The surface covered by this nanobody binder was a largely helical patch, bordered by loops, on a domain of human CEMIP (UniProt Q8WUJ3). All structures and binding effects described here were computed, and none was measured at the bench.

Target sequence: NDFAYIEVDGKKYPSSEDGIQVVVIDGNQGRVVSHTSFRNSILQGIPWQLFNYVATIPDNSIVLMASKGRYVSRGPWTRVLEKLGADRGLKLKEQMAFVGFKGSFRPIWVTLDTEDHKAKIFQVVPIPVVKKKKL

Starting nanobody: QVQLVESGGGLVQPGGSLRLSCAASGFTFSDYDMTWVRQAPGKGPEWIAYIYDSGDTMRDDSTKGRFTISRDNAKNTLYLQMTSLKPEDTALYYCARGFPEWSPFDYRGPGTQVTVSS

Co-folded model of the target and the binder:
């Protein structure tokens, strides 16, 4: 079925289950420090695993998210996107890709692409010690 | 000490209405998103509605517009207005804090029982 992955500096992070995958990059060094998936059963109710995960992400982190298959596109979990810099009130379509940031400001490169067929972001993110990243 | 205390549940006939309240104390209520969750016996928790610190809301489509979340920041109180109640709405209803700290295990109330039965 659907092909979904996150790619950072040439390394791919695939997802095997429908839902949302997340990759966290240290904003000072540009290194991937975490890759995690959240299946639909977690996203539909109170998504405690996702909330706790995001709460533990250090400030100054780049947070990449991508949908896999038919994901839960509504509900309290979507507030996480807004806290990572997405515009409030956006409706998610059948696919999404997101480049966000955990910190006290919203960088200009924070981006959400959501489409019914395919969502894709290709982006170079400047950081102080500089690494490029790509969804 | 964070406290959330729900009230307003009870026994109601199908088609009836209830308004649930959640009194909050021990934190700056207006800084937090809030949510209502229900749990029927033997089932996992099911979020009902979510309200932002700004007052904007989300709700679960499964209630089909029958439930409305609101907040009164001056009274540190969260509300759930429930209408057209059905037997499948029978559950323990509780409130919980959302962002910036989402820890429903630590920061939810004990809940108020809603029973819809003829």
């Amino acid at each position: 079925n659907d092909f979904a992955y996150i790619e950072v500096d040439g390394k791919k992070y695939p997802s095997s289950e429908d839902g949302i995958q997340v990759v966290v990059i240290d904003g000072n060094q540009g290194r991937v420090v975490s890759h995690t998936s959240f299946r639909n059963s977690i996203l539909q109710g109170i998504p405690w695993q996702l909330f706790n995960y995001v709460a533990t992400i250090p400030d100054n982190s780049i947070v990449l998210m991508a949908s896999k298959g038919r994901y839960v596109s509504r509900g309290p979990w979507t507030r996480v996107l807004e806290k990572l810099g997405a515009d409030r009130g956006l409706k998610l379509k059948e696919q999404m890709a997101f480049v966000g940031f955990k910190g006290s400001f919203r960088p200009i490169w924070v981006t959400l692409d959501t489409e019914d067929h395919k969502a894709k972001i290709f982006q170079v993110v400047p950081i102080p010690v500089v690494k490029k990243k790509k969804l | 000490q964070v406290q959330l205390v729900e009230s307003g549940g009870g026994l109601v006939q199908p088609g009836g209405s209830l308004r649930l309240s959640c009194a909050a104390s021990g934190f700056t209520f207006s800084d937090y998103d809030m949510t209502w969750v229900r749990q029927a016996p033997g089932k996992g928790p099911e979020w009902i509605a979510y309200i932002y610190d700004s007052g904007d809301t989300m709700r679960d489509d499964s209630t089909k517009g029958r439930f409305t979340i609101s907040r009164d920041n001056a009274k540190n109180t969260l509300y759930l207005q429930m209408t057209s109640l059905k037997p499948e709405d029978t559950a323990l209803y509780y409130c919980a804090r959302g962002f910036p700290e989402w820890s429903p295990f630590d920061y939810r109330g004990p809940g108020t029982q809603v029973t819809v039965s003829s």

Numbering runs sequentially along each chain and follows no antibody scheme. Residues belong to the binder unless marked as the target's.

## Round 1: P100S+F105W+Y107S

Three CDR3 substitutions replaced a proline and a tyrosine with serines and enlarged a phenylalanine to tryptophan. The starting nanobody could not be placed reliably on the target, so the old residues had no known partners.

Computationally, the binder carrying P100S+F105W+Y107S bound unfavorably compared with the start, which remained the working design. The variant's placement was also uncertain, leaving no contacts to explain the result.

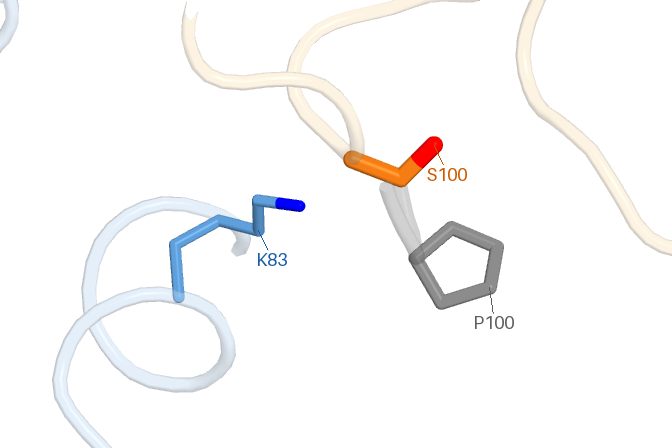
P100S near target K83, with the old binder laid onto the new pose, the old side chain in gray, the new one in orange and the target in blue. Here and below, any dashes link polar atoms that lie close in one sampled model; the description keeps to bonds found in a majority of the models.

## Round 2: Y52E+W102M

Y52E put an acid in place of a CDR2 aromatic, and W102M exchanged a CDR3 tryptophan for flexible methionine. What either ring had touched was unknown.

Predicted engagement of the target by the Y52E+W102M variant waned, and the pair was dropped. No dependable binding geometry emerged, and the effects of the two substitutions could not be separated.

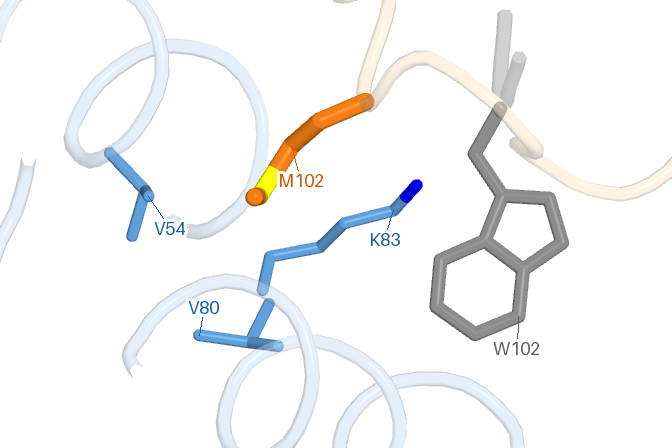
W102M with target V54, V80 and K83, the old binder superimposed on the new pose.

## Round 3: D33W+W102I

A small CDR1 acid became a bulky tryptophan, while W102 in CDR3 became a branched isoleucine. Again, no contacts could be assigned to the old residues.

D33W+W102I made predicted binding weaker, so the start stayed in place. The modelled complex was too uncertain to suggest why.

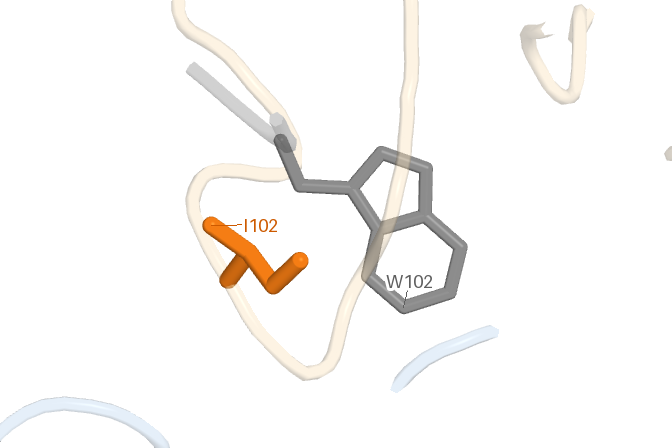
W102I, with the old binder overlaid on the new pose.

## Round 4: R59E+P100S+Y107H

R59E reversed a charge in CDR2. In CDR3, P100S freed the backbone from the proline ring and Y107H introduced a smaller, more polar aromatic. The original residues had no established partners.

In the calculations, the binder carrying R59E+P100S+Y107H bound favorably compared with the start, and it became the working design. It now took a credible position on the target. The E59 backbone hydrogen-bonded to target R74, H107 grazed target W48, and S100 made no consistent contact.

Such sparse contacts suggested an indirect benefit, perhaps through the shape of CDR3. No single substitution could be credited, and P100S had also been part of the unfavorable combination in round 1.

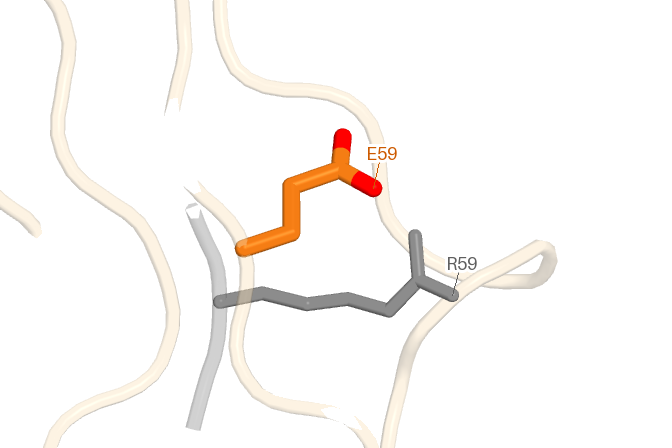
Close-up of R59E on the binder.

## Round 5: R97W

R97W replaced a positive charge at the base of CDR3 with a large aromatic. The arginine had made only glancing contact with target I46 and W48.

Modelled engagement by the R97W variant declined, and the arginine was kept. W97 formed a backbone hydrogen bond to target W48, an interaction that requires no particular side chain. Elsewhere, W47 traded packing on target G75 for target R74, Y52 gained a hydrogen bond to target T78, and D53 formed a salt bridge with target R88. However, T35 came away from target I46 and Y50 from target R79. The bulky ring may have disturbed the fit by more than the new contacts repaid.

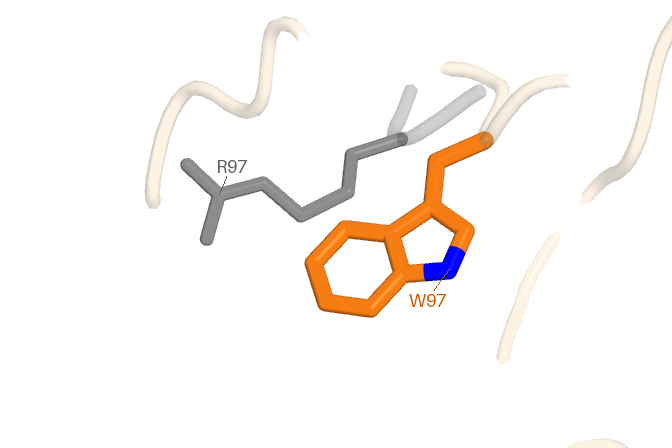
Close-up of R97W on the binder.

## Round 6: P104Y

P104Y exchanged a CDR3 proline for tyrosine. The proline had only brushed target N52.

P104Y made computed binding stronger and was carried forward. Y104 packed against target W48 and made a backbone hydrogen bond to target N52, while M58 gained contact with target G75.

Two features probably suited this helix of the target. Tyrosine offers a broad ring to lie against a tryptophan, and removing proline gives the backbone both an amide hydrogen and more freedom to align for hydrogen bonding.

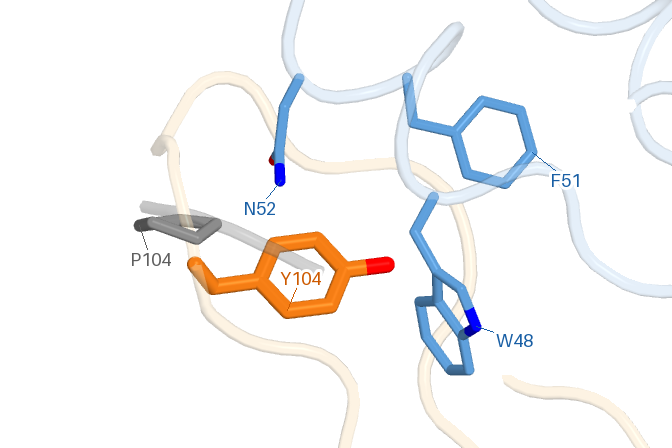
P104Y beside target W48, F51 and N52.

## Round 7: Y32H+F99W

Y32H altered a CDR1 residue that had no regular contact with the target. F99W enlarged a CDR3 ring nestled among target F51, V54, R79, V80 and K83.

Computationally, the binder carrying Y32H+F99W compared unfavorably with the working design and was set aside. H32 stayed off the target. W99 retained target F51, V54 and R79 and reached target A55, but lost target V80 and K83.

Hydrogen bonds appeared from S54 to target R88 and from the E59 and E101 backbones to target R74 and K83, respectively. Meanwhile, T35 lost target I46, Y50 lost target F51, and D53 lost its salt bridge with target R79. Either substitution could have driven this rearrangement.

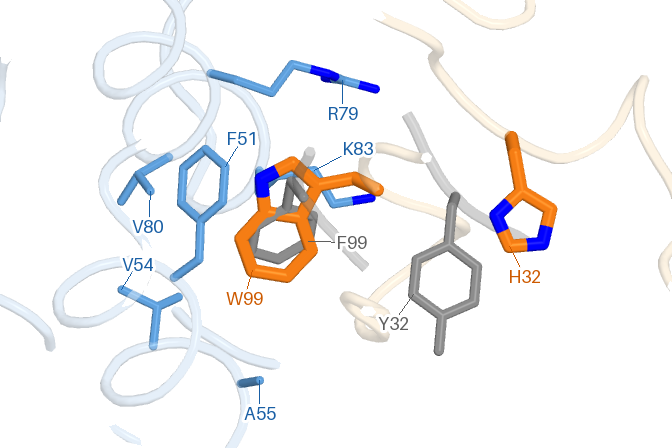
F99W and Y32H, with target F51, V54, A55, R79, V80 and K83.

## Round 8: E59R+F99W

F99W was paired with a return to arginine at position 59. In the working design, E59 no longer held a stable contact, while F99 lay against target F51, V54, R79, V80 and K83.

Predicted engagement by the E59R+F99W variant waned, and neither substitution was adopted. The binder shifted on the target, with R59 hydrogen-bonding to the backbone of target G89 and L90 and resting on target K91. W99 gained target A55 but lost target V80.

New contacts joined D60 to target R74, Y94 to target I46 and the E101 backbone to target K83. The T35, Y50 and D53 contacts lost in round 7 disappeared again, suggesting that the added interactions came at the price of a poorer overall fit.

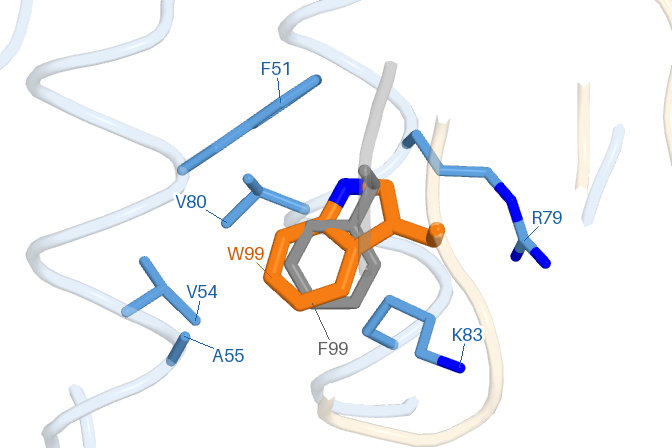
F99W among target F51, V54, A55, R79, V80 and K83.

## Round 9: F99W+W102K

Here the enlargement of F99, in its largely hydrophobic site between the target helices, came with a lysine at position 102. W102 had only skimmed target N52 and A55.

F99W+W102K made essentially no difference to predicted binding, and the working design stood. W99 kept all the phenylalanine's partners and added target A55, while K102 skimmed the same residues as its predecessor. D61 picked up target R74, and Y50 lost target F51. The site evidently had room for tryptophan, although gains and losses may have cancelled.

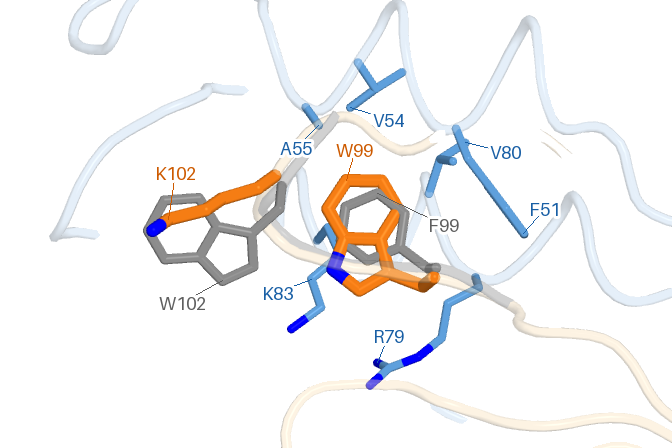
F99W and W102K, with target F51, V54, A55, R79, V80 and K83.

## Round 10: Y32H

Y32H was made alone, shrinking a CDR1 ring that had no lasting contact with the target.

In the model, the binder carrying Y32H bound far less favorably than the working design, so tyrosine stayed. H32 likewise found no steady partner. The salt bridge from E101 to target K83, the backbone hydrogen bond from Y104 to target N52 and the packing of Y50 against target F51 were all lost. Gains between S54 and target R88, E59 and target R74, and W102 and target V54 did not compensate.

Y32 may therefore have supported the neighboring binding loops from within the nanobody. The result also made Y32H a plausible contributor to the decline in round 7.

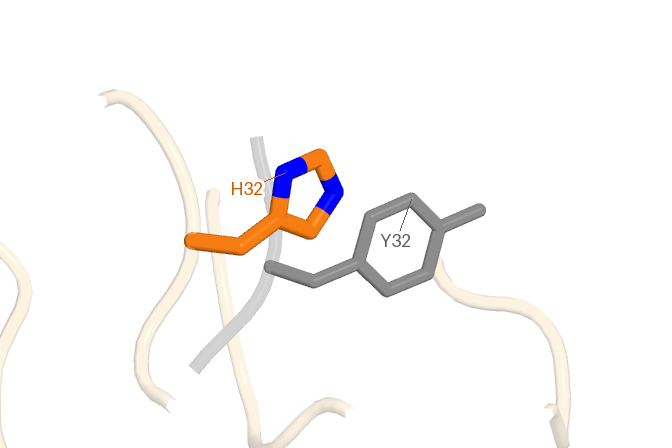
Close-up of Y32H on the binder.

## Round 11: E59R+Y104L+H107Y

Positions 59 and 107 reverted to their starting residues, and Y104 became leucine. E59 had lacked a stable partner, H107 had grazed target W48, and Y104 had packed against target W48 while its backbone bonded to target N52.

Computed engagement by the E59R+Y104L+H107Y variant fell sharply, and it was discarded. L104 rested against target N52 but reproduced neither tyrosine interaction, and R59 and Y107 made no consistent contacts. S54 gained a hydrogen bond to target R88, but Y50 left target F51, and the salt bridges from D53 to target R79 and E101 to target K83 broke.

Leucine was probably a poor replacement for a flat ring beside target W48, though the two reversions could have shared responsibility.

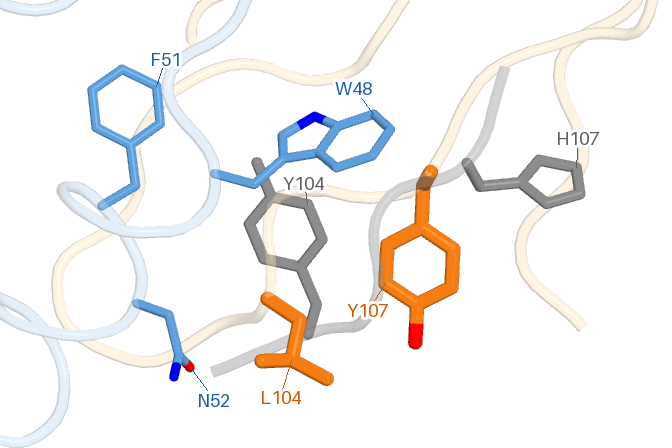
Y104L and H107Y, with target W48, F51 and N52.

## Round 12: E59R+F99W+F105H

The pair from round 8 was joined by F105H, a more polar ring in CDR3. Of the old residues, only F99 had touched the target steadily, at its site between the helices.

E59R+F99W+F105H made predicted binding slightly stronger, and this variant became the working design. W99 contacted target F51, V54, A55, R79, V80 and K83. Neither R59 nor H105 had a regular partner, and Y50 lost target F51.

Only F105H distinguished this variant from that of round 8, so the histidine appeared to help in this background. It may have adjusted CDR3 so that the larger ring fitted without displacing the binder.

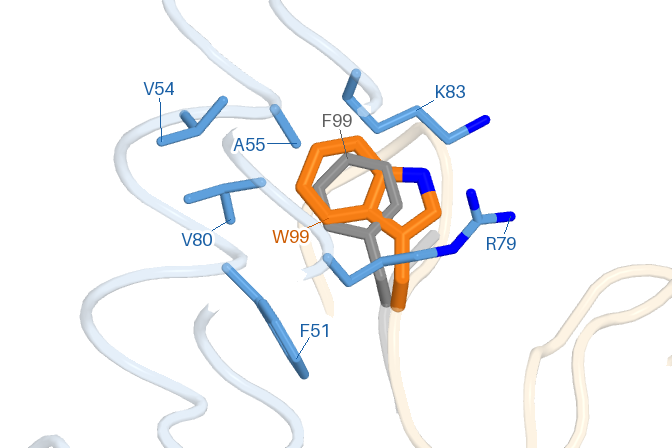
F99W against target F51, V54, A55, R79, V80 and K83.

## Round 13: W102K

W102K alone exchanged an aromatic for a flexible, charged side chain. The tryptophan had still been in light contact with target N52 and A55.

Computationally, the binder carrying W102K bound comparably to the working design, which was retained. K102 touched the same residues just as lightly. As in round 9, this position seemed too peripheral for the exchange to matter.

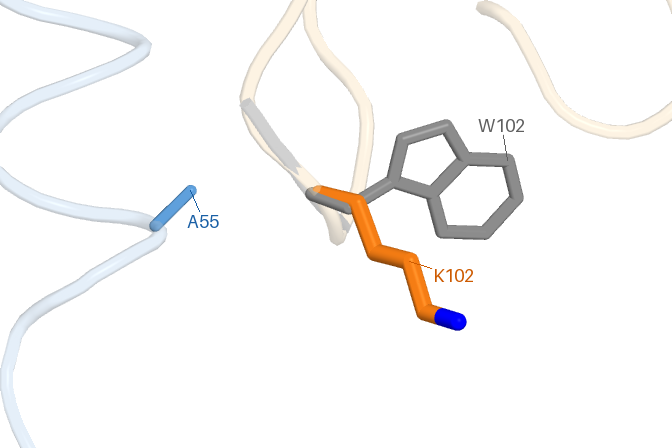
W102K beside target A55.

## Round 14: M58N

M58N placed a shorter, polar amide in CDR2, where methionine had packed against target P76.

Predicted engagement by the M58N variant waned steeply, and methionine was kept. The nanobody could no longer be positioned reliably, so no new contacts could be read. Asparagine probably lacked the reach and nonpolar surface needed to cover the target's proline ring.

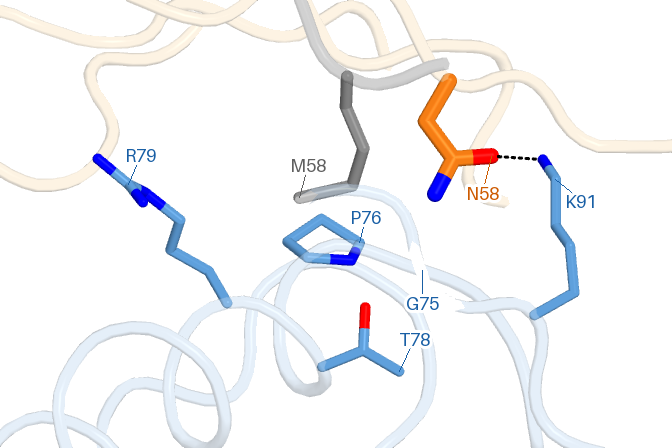
M58N with target G75, P76, T78, R79 and K91.

## The resulting design and what the target favored

The best design overall came from round 12: QVQLVESGGGLVQPGGSLRLSCAASGFTFSDYDMTWVRQAPGKGPEWIAYIYDSGDTMRDDSTKGRFTISRDNAKNTLYLQMTSLKPEDTALYYCARGWSEWSYHDHRGPGTQVTVSS

It differed from the start by F99W+P100S+P104Y+F105H+Y107H, position 59 having returned to arginine. Its predicted binding was far better than the start's, although the interface was modelled with only moderate confidence.

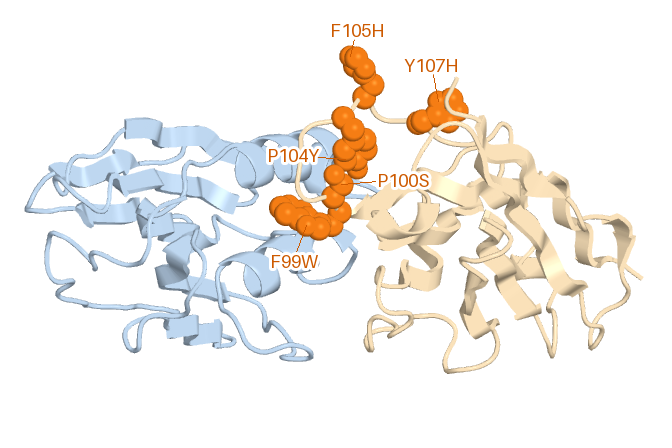
The whole final complex, with the target in pale blue, the binder in pale orange and side chains that differ from the start as orange spheres.

The predictions favored aromatic side chains at two CDR3 positions: phenylalanine or tryptophan at 99, against target F51, V54 and V80, and tyrosine at 104, against target W48. A96, D106 and the R97 backbone also met target W48. Nonpolar packing continued on either side, with T35 and V37 on target I46, and W47, Y50 and M58 on target P76.

Around this core, the model paired acids with the target's basic residues: D33 with target R79, D56 with target R88, D60 with target R74 and E101 with target K83. Y52 added packing and a hydrogen bond to target E82. None of these binder positions was tested alone.

The predictions argued against asparagine in place of the hydrophobic methionine at 58, tryptophan in place of arginine at 97, and histidine in place of tyrosine at 32, even though that tyrosine had no steady target contact. Position 102 accepted tryptophan or lysine, while tryptophan at 99 came out ahead only in the variant that also carried R59 and H105.